The target is a protein of the dTDP-4-dehydrorhamnose 3,5-epimerase family from Planktophila, possibly a single domain of it. Enzymes of this family take part in making the sugar rhamnose. The binder was a minibinder of 86 residues. Nothing here was measured in a laboratory: the structures were computed, and each effect was called from how a structure prediction model rated the interface.

Target sequence: MRIEKLDIDGCFVIEHDVFPDERGLFREWFKASALDSIGISFSVAQANFSVSKKGVIRGLHYSIAPEGQAKLVTCVEGLIIDHLVDIRVGSPTYLEKASVEIDSKSGISVLIATGVAHGFSVPKATSAICYLNSSEYSSKFEKSINPYDIELAVDWGLPQGLTGIISEADSESISFEKAMSENALPGYSVIS

Starting binder sequence: MSEVRVIKRKVDVEKLEDGVLVRQRLYFQRSNGEIYTPEETIENFLPLSHLSPESKALKFLVKELRKNGYSEEYIESLREYVDSRR

The site on the target combined three surfaces. A strand, Ile165 to Ser167, offered its backbone and two isoleucines. The helical stretch that follows, from Glu168 to Lys178, carried both acidic and basic side chains. A loop from Asn146 to Asp155 presented Tyr148, Ile150 and Glu151. The starting binder laid its first strand along the target's strand, with Val4 pairing backbone to backbone with Ile166, while its other strands and first helix reached the helical stretch and the loop. Each mutant below was built on the parent sequence, meaning the best design so far.

The first mutant carried proline in place of Arg5, serine in place of Ala57 and phenylalanine in place of Glu64. Arg5, on the binder's first strand, hydrogen-bonded to the target's Thr163 and lay against Ile165. Ala57 and Glu64, on the first helix, made only light contact with the loop around Ile150. With the three mutations introduced, the predicted affinity of the binder for the target fell sharply, and the parent sequence stayed as it was. The model settled on no reliable placement, so there were no new contacts to read. Proline fits poorly within a strand, which may have contributed.

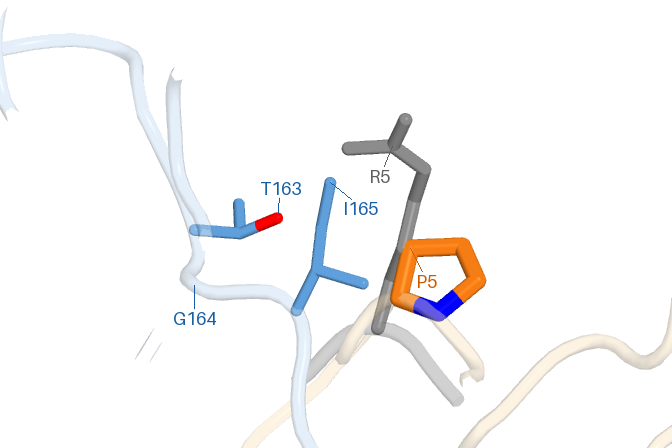
Proline (orange) in place of the binder's Arg5 (gray), with the target's Thr163, Gly164 and Ile165 in blue. Throughout, dashed lines are the polar contacts of just the one model drawn; a bond that most other predictions lack is treated as absent in the text.

The second mutant had isoleucine in place of Arg30. This arginine, on the binder's second strand, formed a salt bridge with the target's Glu168. When the mutation was modeled, the complex with the target was predicted to be strongly destabilized, and it was not kept. No dependable pose emerged. The likely reason is charge: isoleucine cannot pair with a glutamate.

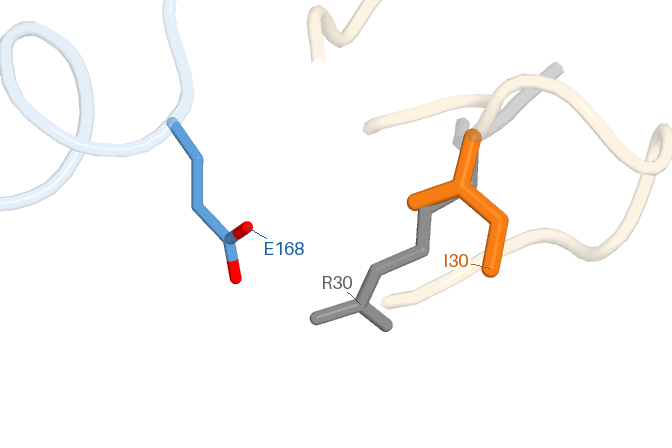
Isoleucine in place of the binder's Arg30, beside the target's Glu168.

The third mutant combined arginine in place of Ser2, aspartate in place of Gln24, arginine in place of Lys56 and tyrosine in place of Phe60. Ser2 paired through its backbone with the target's Glu168. Gln24 hydrogen-bonded to the backbone of Tyr148 and lay on Ile150. Lys56 lightly touched Lys97 and Ala153, and Phe60 covered Ile150 and Ala153. This variant was expected to show stronger binding than the parent sequence, and all four mutations were carried forward. Arg2 kept the backbone pairing, Asp24 kept only its contact with Ile150, Arg56 lay against Lys97 despite their like charges, and Tyr60 held the old contacts of Phe60. Elsewhere, the binder's Arg9 gained a bond to the backbone of Tyr148 and its Tyr36 one to Ser171, while Val6 lost its backbone pairing with Gly164. With gains and losses mixed, the contacts do not show which mutation helped.

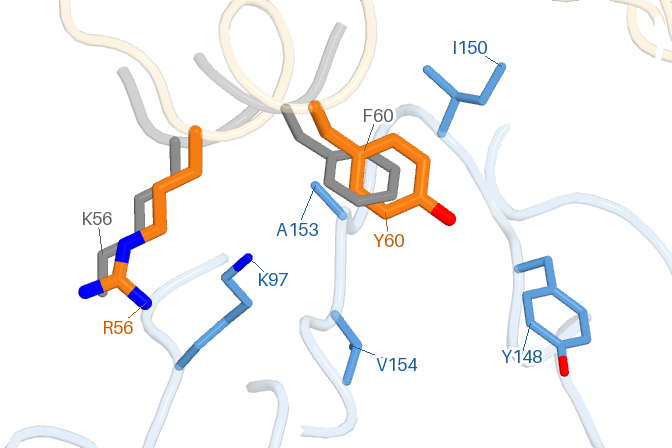
Tyrosine in place of the binder's Phe60 and arginine in place of Lys56, near the target's Lys97, Tyr148, Ile150, Ala153 and Val154.

The next mutant had glutamate in place of Arg2, glutamine in place of Glu3, leucine in place of Phe28 and aspartate in place of Asn44. Arg2 paired through its backbone with the target's Glu168, Glu3 formed a salt bridge with Lys53 and lay on Ile165, Phe28 covered Ile166 and Ser171, and Asn44 hydrogen-bonded to Ser175. With these mutations introduced, the predicted affinity fell sharply, and none was kept. The pose was not trustworthy. Charge may have mattered, since Glu2 would sit near an acidic residue and Gln3 could not form the salt bridge with Lys53, but the four effects cannot be separated.

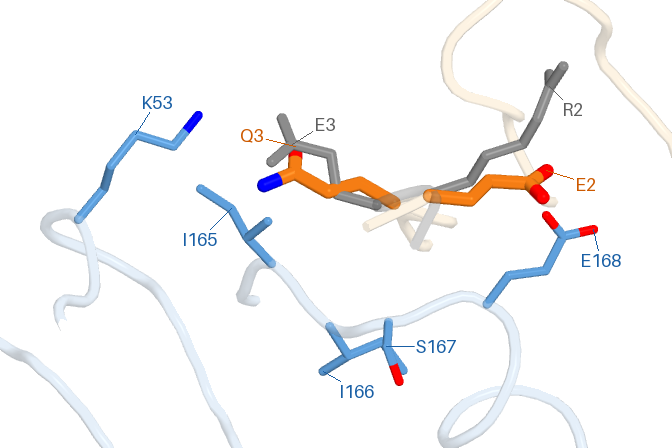
Glutamine in place of the binder's Glu3 and glutamate in place of Arg2, laid onto the parent's pose, with the target's Lys53, Ile165, Ile166, Ser167 and Glu168.

Another mutant placed isoleucine at Arg5, leucine at Val6 and valine at Ala57. In the parent sequence, Arg5 lay on the target's Ile165, Val6 on Tyr148 and Ala57 on Glu151. When these mutations were modeled, the complex was predicted to be stabilized, and all three joined the parent sequence. Ile5 now covered Thr163 as well as Ile165, while Leu6 and Val57 kept their partners. The binder's Phe28 also reached Tyr148, and its Lys63 formed a salt bridge with Asp155. Added hydrophobic surface is a plausible reason, though credit cannot be divided.

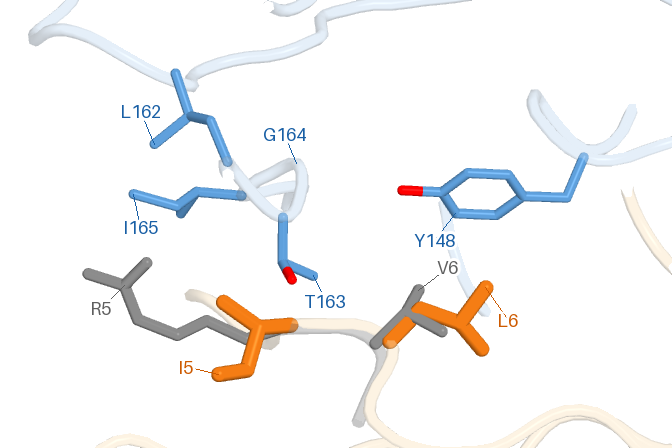
Isoleucine in place of the binder's Arg5 and leucine in place of Val6, near the target's Tyr148, Leu162, Thr163, Gly164 and Ile165.

A single mutation followed: isoleucine in place of Asp24, which rested on the target's Ile150. The variant was expected to show far weaker binding than the parent sequence, so Asp24 stayed. Ile24 still lay on Ile150. Leu6 gained backbone hydrogen bonds with Thr163 and Gly164, Arg9 lost its bond to the backbone of Tyr148, and Tyr36 exchanged Ser171 for Glu172. These contacts do not account for so large a drop.

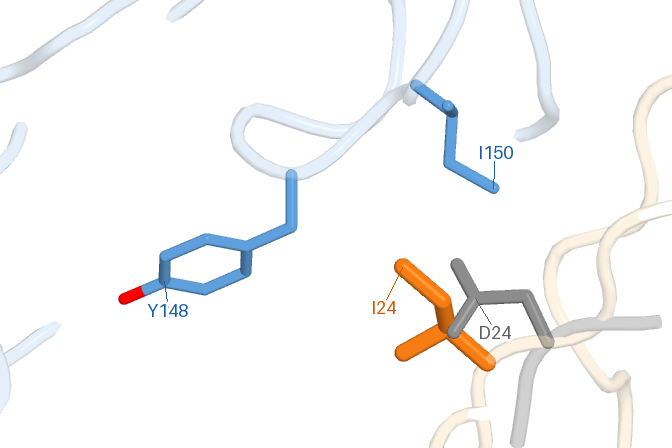
Isoleucine in place of the binder's Asp24, with the target's Tyr148 and Ile150.

The next mutant had phenylalanine in place of Leu26, a second-strand residue that lightly touched the target's Asn146 and Tyr148. With this mutation introduced, the predicted affinity held about steady, and leucine was retained. Phe26 lay more fully on Tyr148, and Tyr36 moved its hydrogen bond from Ser171 to Glu172. Both side chains are hydrophobic, which may be why the change mattered little.

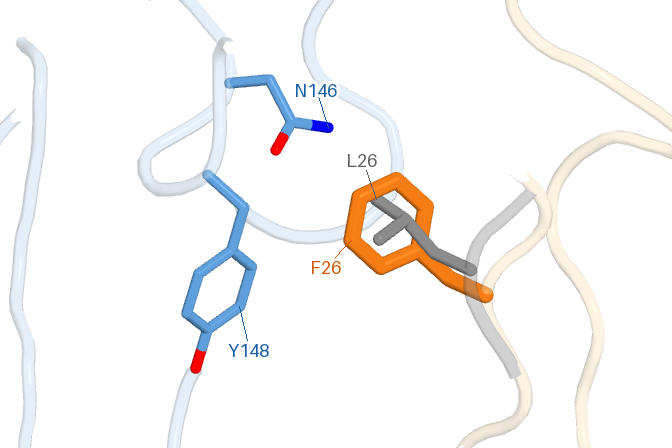
Phenylalanine in place of the binder's Leu26, with the target's Asn146 and Tyr148.

Then came aspartate in place of Arg2, lysine in place of Val11 and phenylalanine in place of His50. Arg2 paired through its backbone with the target's Glu168, Val11 lay on Ile150, and His50 hydrogen-bonded to Glu151. When the three were modeled, the complex was predicted to be strongly destabilized, and the parent sequence stood. No reliable pose was found. Asp2 near Glu168 and a charged Lys11 against Ile150 both look unfavorable, but neither was tested alone.

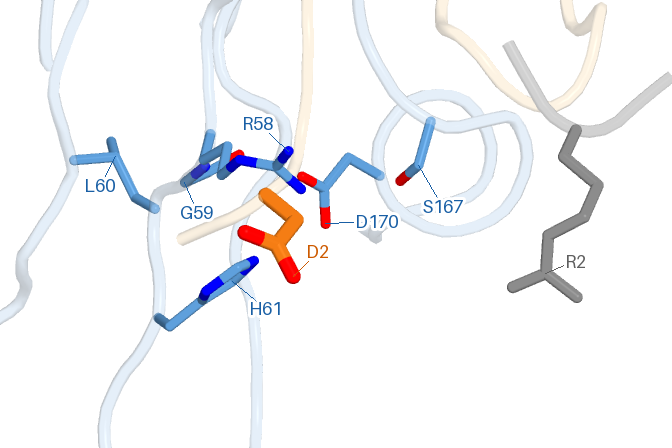
Aspartate in place of the binder's Arg2, laid onto the parent's pose, with the target's Arg58, Gly59, Leu60, His61, Ser167 and Asp170.

Another mutant had tyrosine in place of Met1, tryptophan in place of Leu6, serine in place of Phe28 and arginine in place of Tyr60. Met1 had no steady contact. Leu6 lay on the target's Tyr148, Phe28 covered Tyr148, Ile166 and Ser171, and Tyr60 covered Ile150, Ala153 and Val154. This variant was expected to show far weaker binding than the parent sequence, and nothing was carried over. Again the model gave no usable placement. Small, polar Ser28 would have left hydrophobic surface uncovered, one possible reason among four mutations.

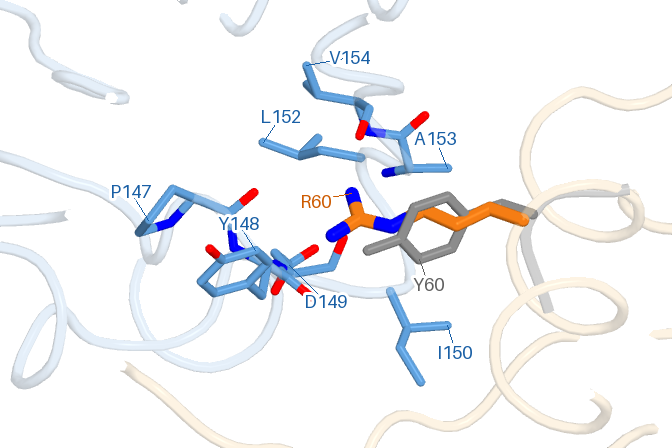
Arginine in place of the binder's Tyr60, laid onto the parent's pose, with the target's Pro147 to Ile150 and Leu152 to Val154.

The next mutant made one change, leucine in place of Ile42, a fourth-strand residue that only grazed the target's Ser175. With this mutation introduced, the predicted affinity rose, and Leu42 entered the parent sequence. It lay against Asn146, Ile174 and Ser175. Tyr36 now bonded to Glu172 rather than Ser171, Glu40 formed a salt bridge with Lys178, and Phe45 lost a backbone bond to Glu177. The broader hydrophobic contact of Leu42 probably helped.

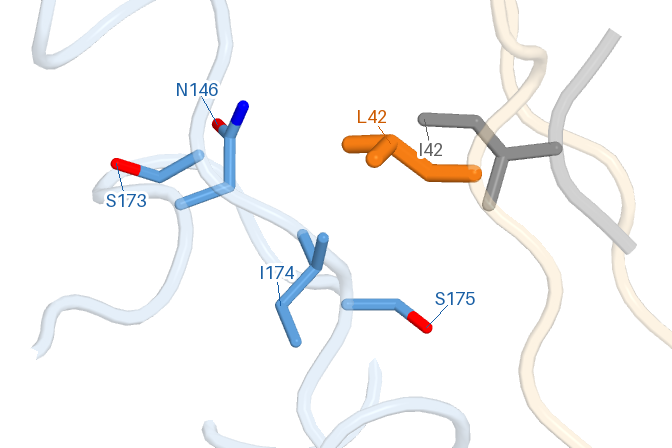
Leucine in place of the binder's Ile42, with the target's Asn146, Ser173, Ile174 and Ser175.

A further mutant had alanine in place of Arg2, glutamate in place of Leu46 and leucine in place of Val57. Arg2 paired through its backbone with the target's Glu168 and also lay against it, Leu46 covered Glu151, and Val57 lightly touched the loop. When these were modeled, the complex was predicted to be destabilized, and none was kept. Ala2 held only the backbone pairing, Leu57 lay on Glu151, and Glu46 sat near Glu151 and Glu177. That clustering of negative charge is a likely cause, though not an isolated one.

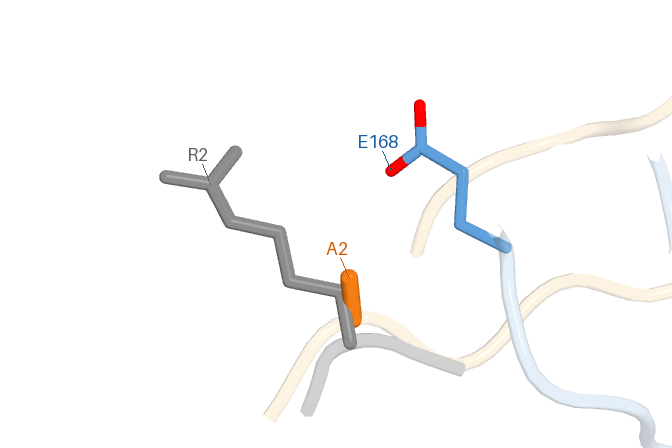
Alanine in place of the binder's Arg2, beside the target's Glu168.

Next came tyrosine in place of Asn44. This fourth-strand asparagine hydrogen-bonded to the target's Asp149 and to the backbone of Glu177, and lay on Glu151 and Glu177. The variant was expected to show weaker binding than the parent sequence, so asparagine stayed. Tyr44 bonded instead to the backbone of Ile150 and lay on Asp149, Ile150 and Ser175; Tyr36 also turned from Glu172 to Ser171. The larger tyrosine probably could not replace the contacts of the small, polar asparagine.

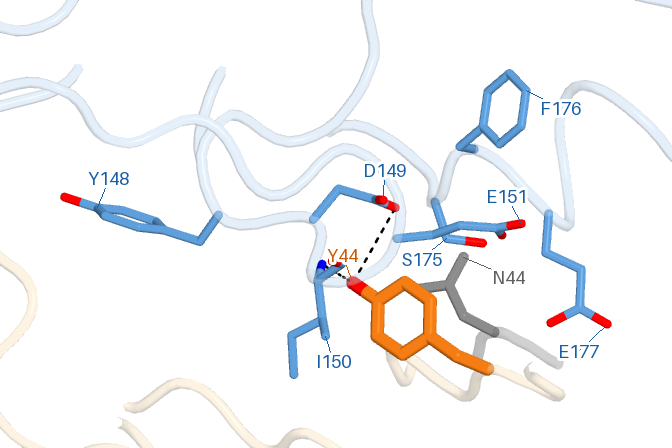
Tyrosine in place of the binder's Asn44, with the target's Tyr148 to Glu151 and Ser175 to Glu177.

Another mutant had serine in place of Val22, leucine in place of Phe28, phenylalanine in place of Tyr36 and arginine in place of Leu42. Val22 grazed the target's Ile150, Phe28 covered Tyr148, Ile166 and Ser171, Tyr36 bonded to Glu172 and lay on it and Glu168, and Leu42 covered Asn146, Ile174 and Ser175. With all four introduced, the predicted affinity fell sharply, and the parent sequence was unchanged. No pose could be relied on. Charged Arg42 suits a hydrophobic contact poorly, but its share is unknown.

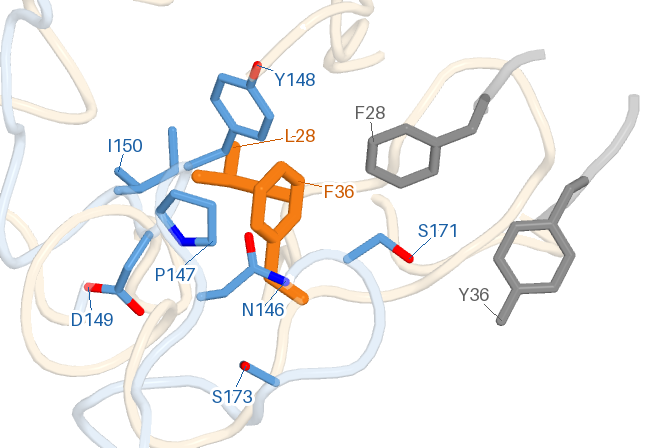
Phenylalanine in place of the binder's Tyr36 and leucine in place of Phe28, laid onto the parent's pose, with the target's Asn146 to Ile150, Ser171 and Ser173.

A triple mutant paired phenylalanine in place of Tyr36 with tyrosine in place of Asn44 and alanine in place of Glu64. Tyr36 and Asn44 had the contacts just described, and Glu64 had no steady one. When the three were modeled, the complex was predicted to be strongly destabilized, and all were dropped. Phe36 kept only Glu168, and Tyr44 bonded to the backbone of Ile150 while lying on Ile150 and Ser175. Glu43 also lost its backbone bond to Ser175. Fewer polar contacts with the helical stretch may explain part of the loss.

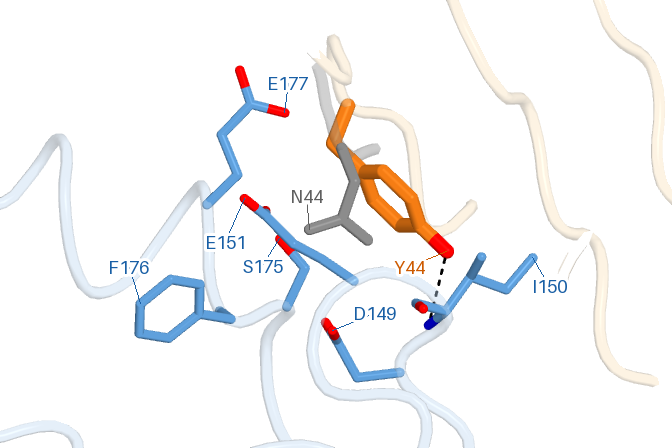
Tyrosine in place of the binder's Asn44 in the triple mutant, with the target's Asp149 to Glu151 and Ser175 to Glu177.

One more mutant tested phenylalanine in place of Tyr36 alone. Tyr36, on the third strand, hydrogen-bonded to the target's Glu172 and lay on Glu168 and Glu172. The variant was expected to show weaker binding than the parent sequence, and tyrosine was kept. Phe36 touched only Glu168. Phenylalanine lacks the hydroxyl group, so the lost hydrogen bond is the probable reason.

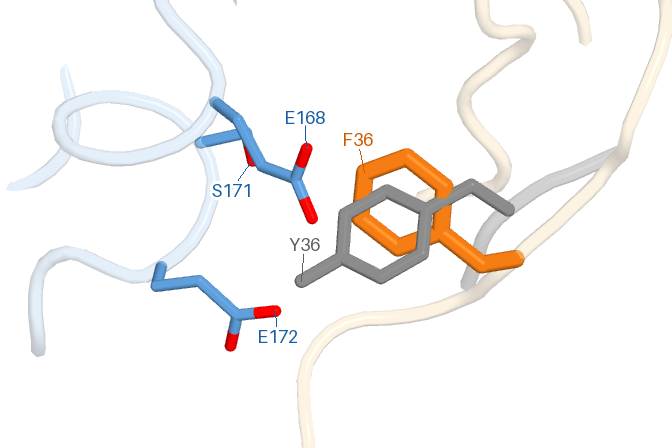
Phenylalanine in place of the binder's Tyr36, with the target's Glu168, Ser171 and Glu172.

The best design was therefore the one completed by leucine at position 42. It joined that mutation to Arg2, Asp24, Arg56 and Tyr60, and to Ile5, Leu6 and Val57. Its binding was predicted to be far stronger than that of the starting binder.

Final binder sequence: MREVILIKRKVDVEKLEDGVLVRDRLYFQRSNGEIYTPEETLENFLPLSHLSPESRVLKYLVKELRKNGYSEEYIESLREYVDSRR

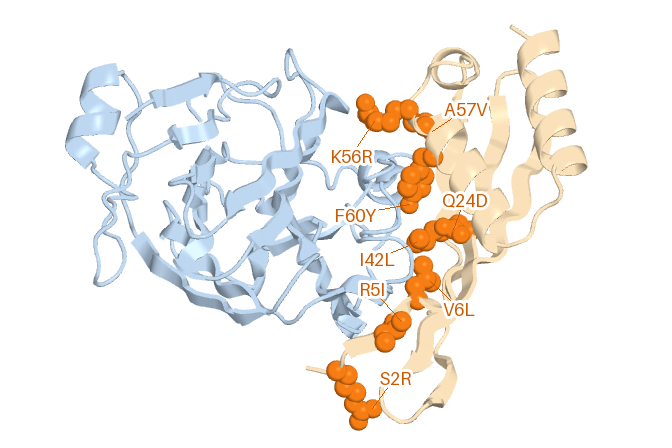
The whole final complex, target pale blue and binder pale orange, with the side chains that differ from the start as orange spheres.

What, then, does this target want from a binder? The predictions favor a first strand that pairs with the target's strand through Val4 and sets hydrophobic side chains, such as Ile5 and Leu6, over Ile165 and Tyr148. They favor a positive charge at position 30, facing Glu168. Position 36 wants tyrosine, whose hydroxyl phenylalanine cannot supply, and position 44 wants asparagine rather than bulky tyrosine. Leucine suits position 42 better than isoleucine, while position 26 accepts leucine or phenylalanine about equally. At position 24, aspartate was clearly preferred to isoleucine, for reasons the contacts leave open.

Other lessons are less certain, because the mutations came in groups. Keeping Phe28 over Ile166 and Tyr60 over Ile150 seems prudent, as does avoiding acidic side chains at positions 2 and 46, close to the target's glutamates, and proline at position 5. Every replacement of Arg2 appeared in a losing group, yet none was tried alone.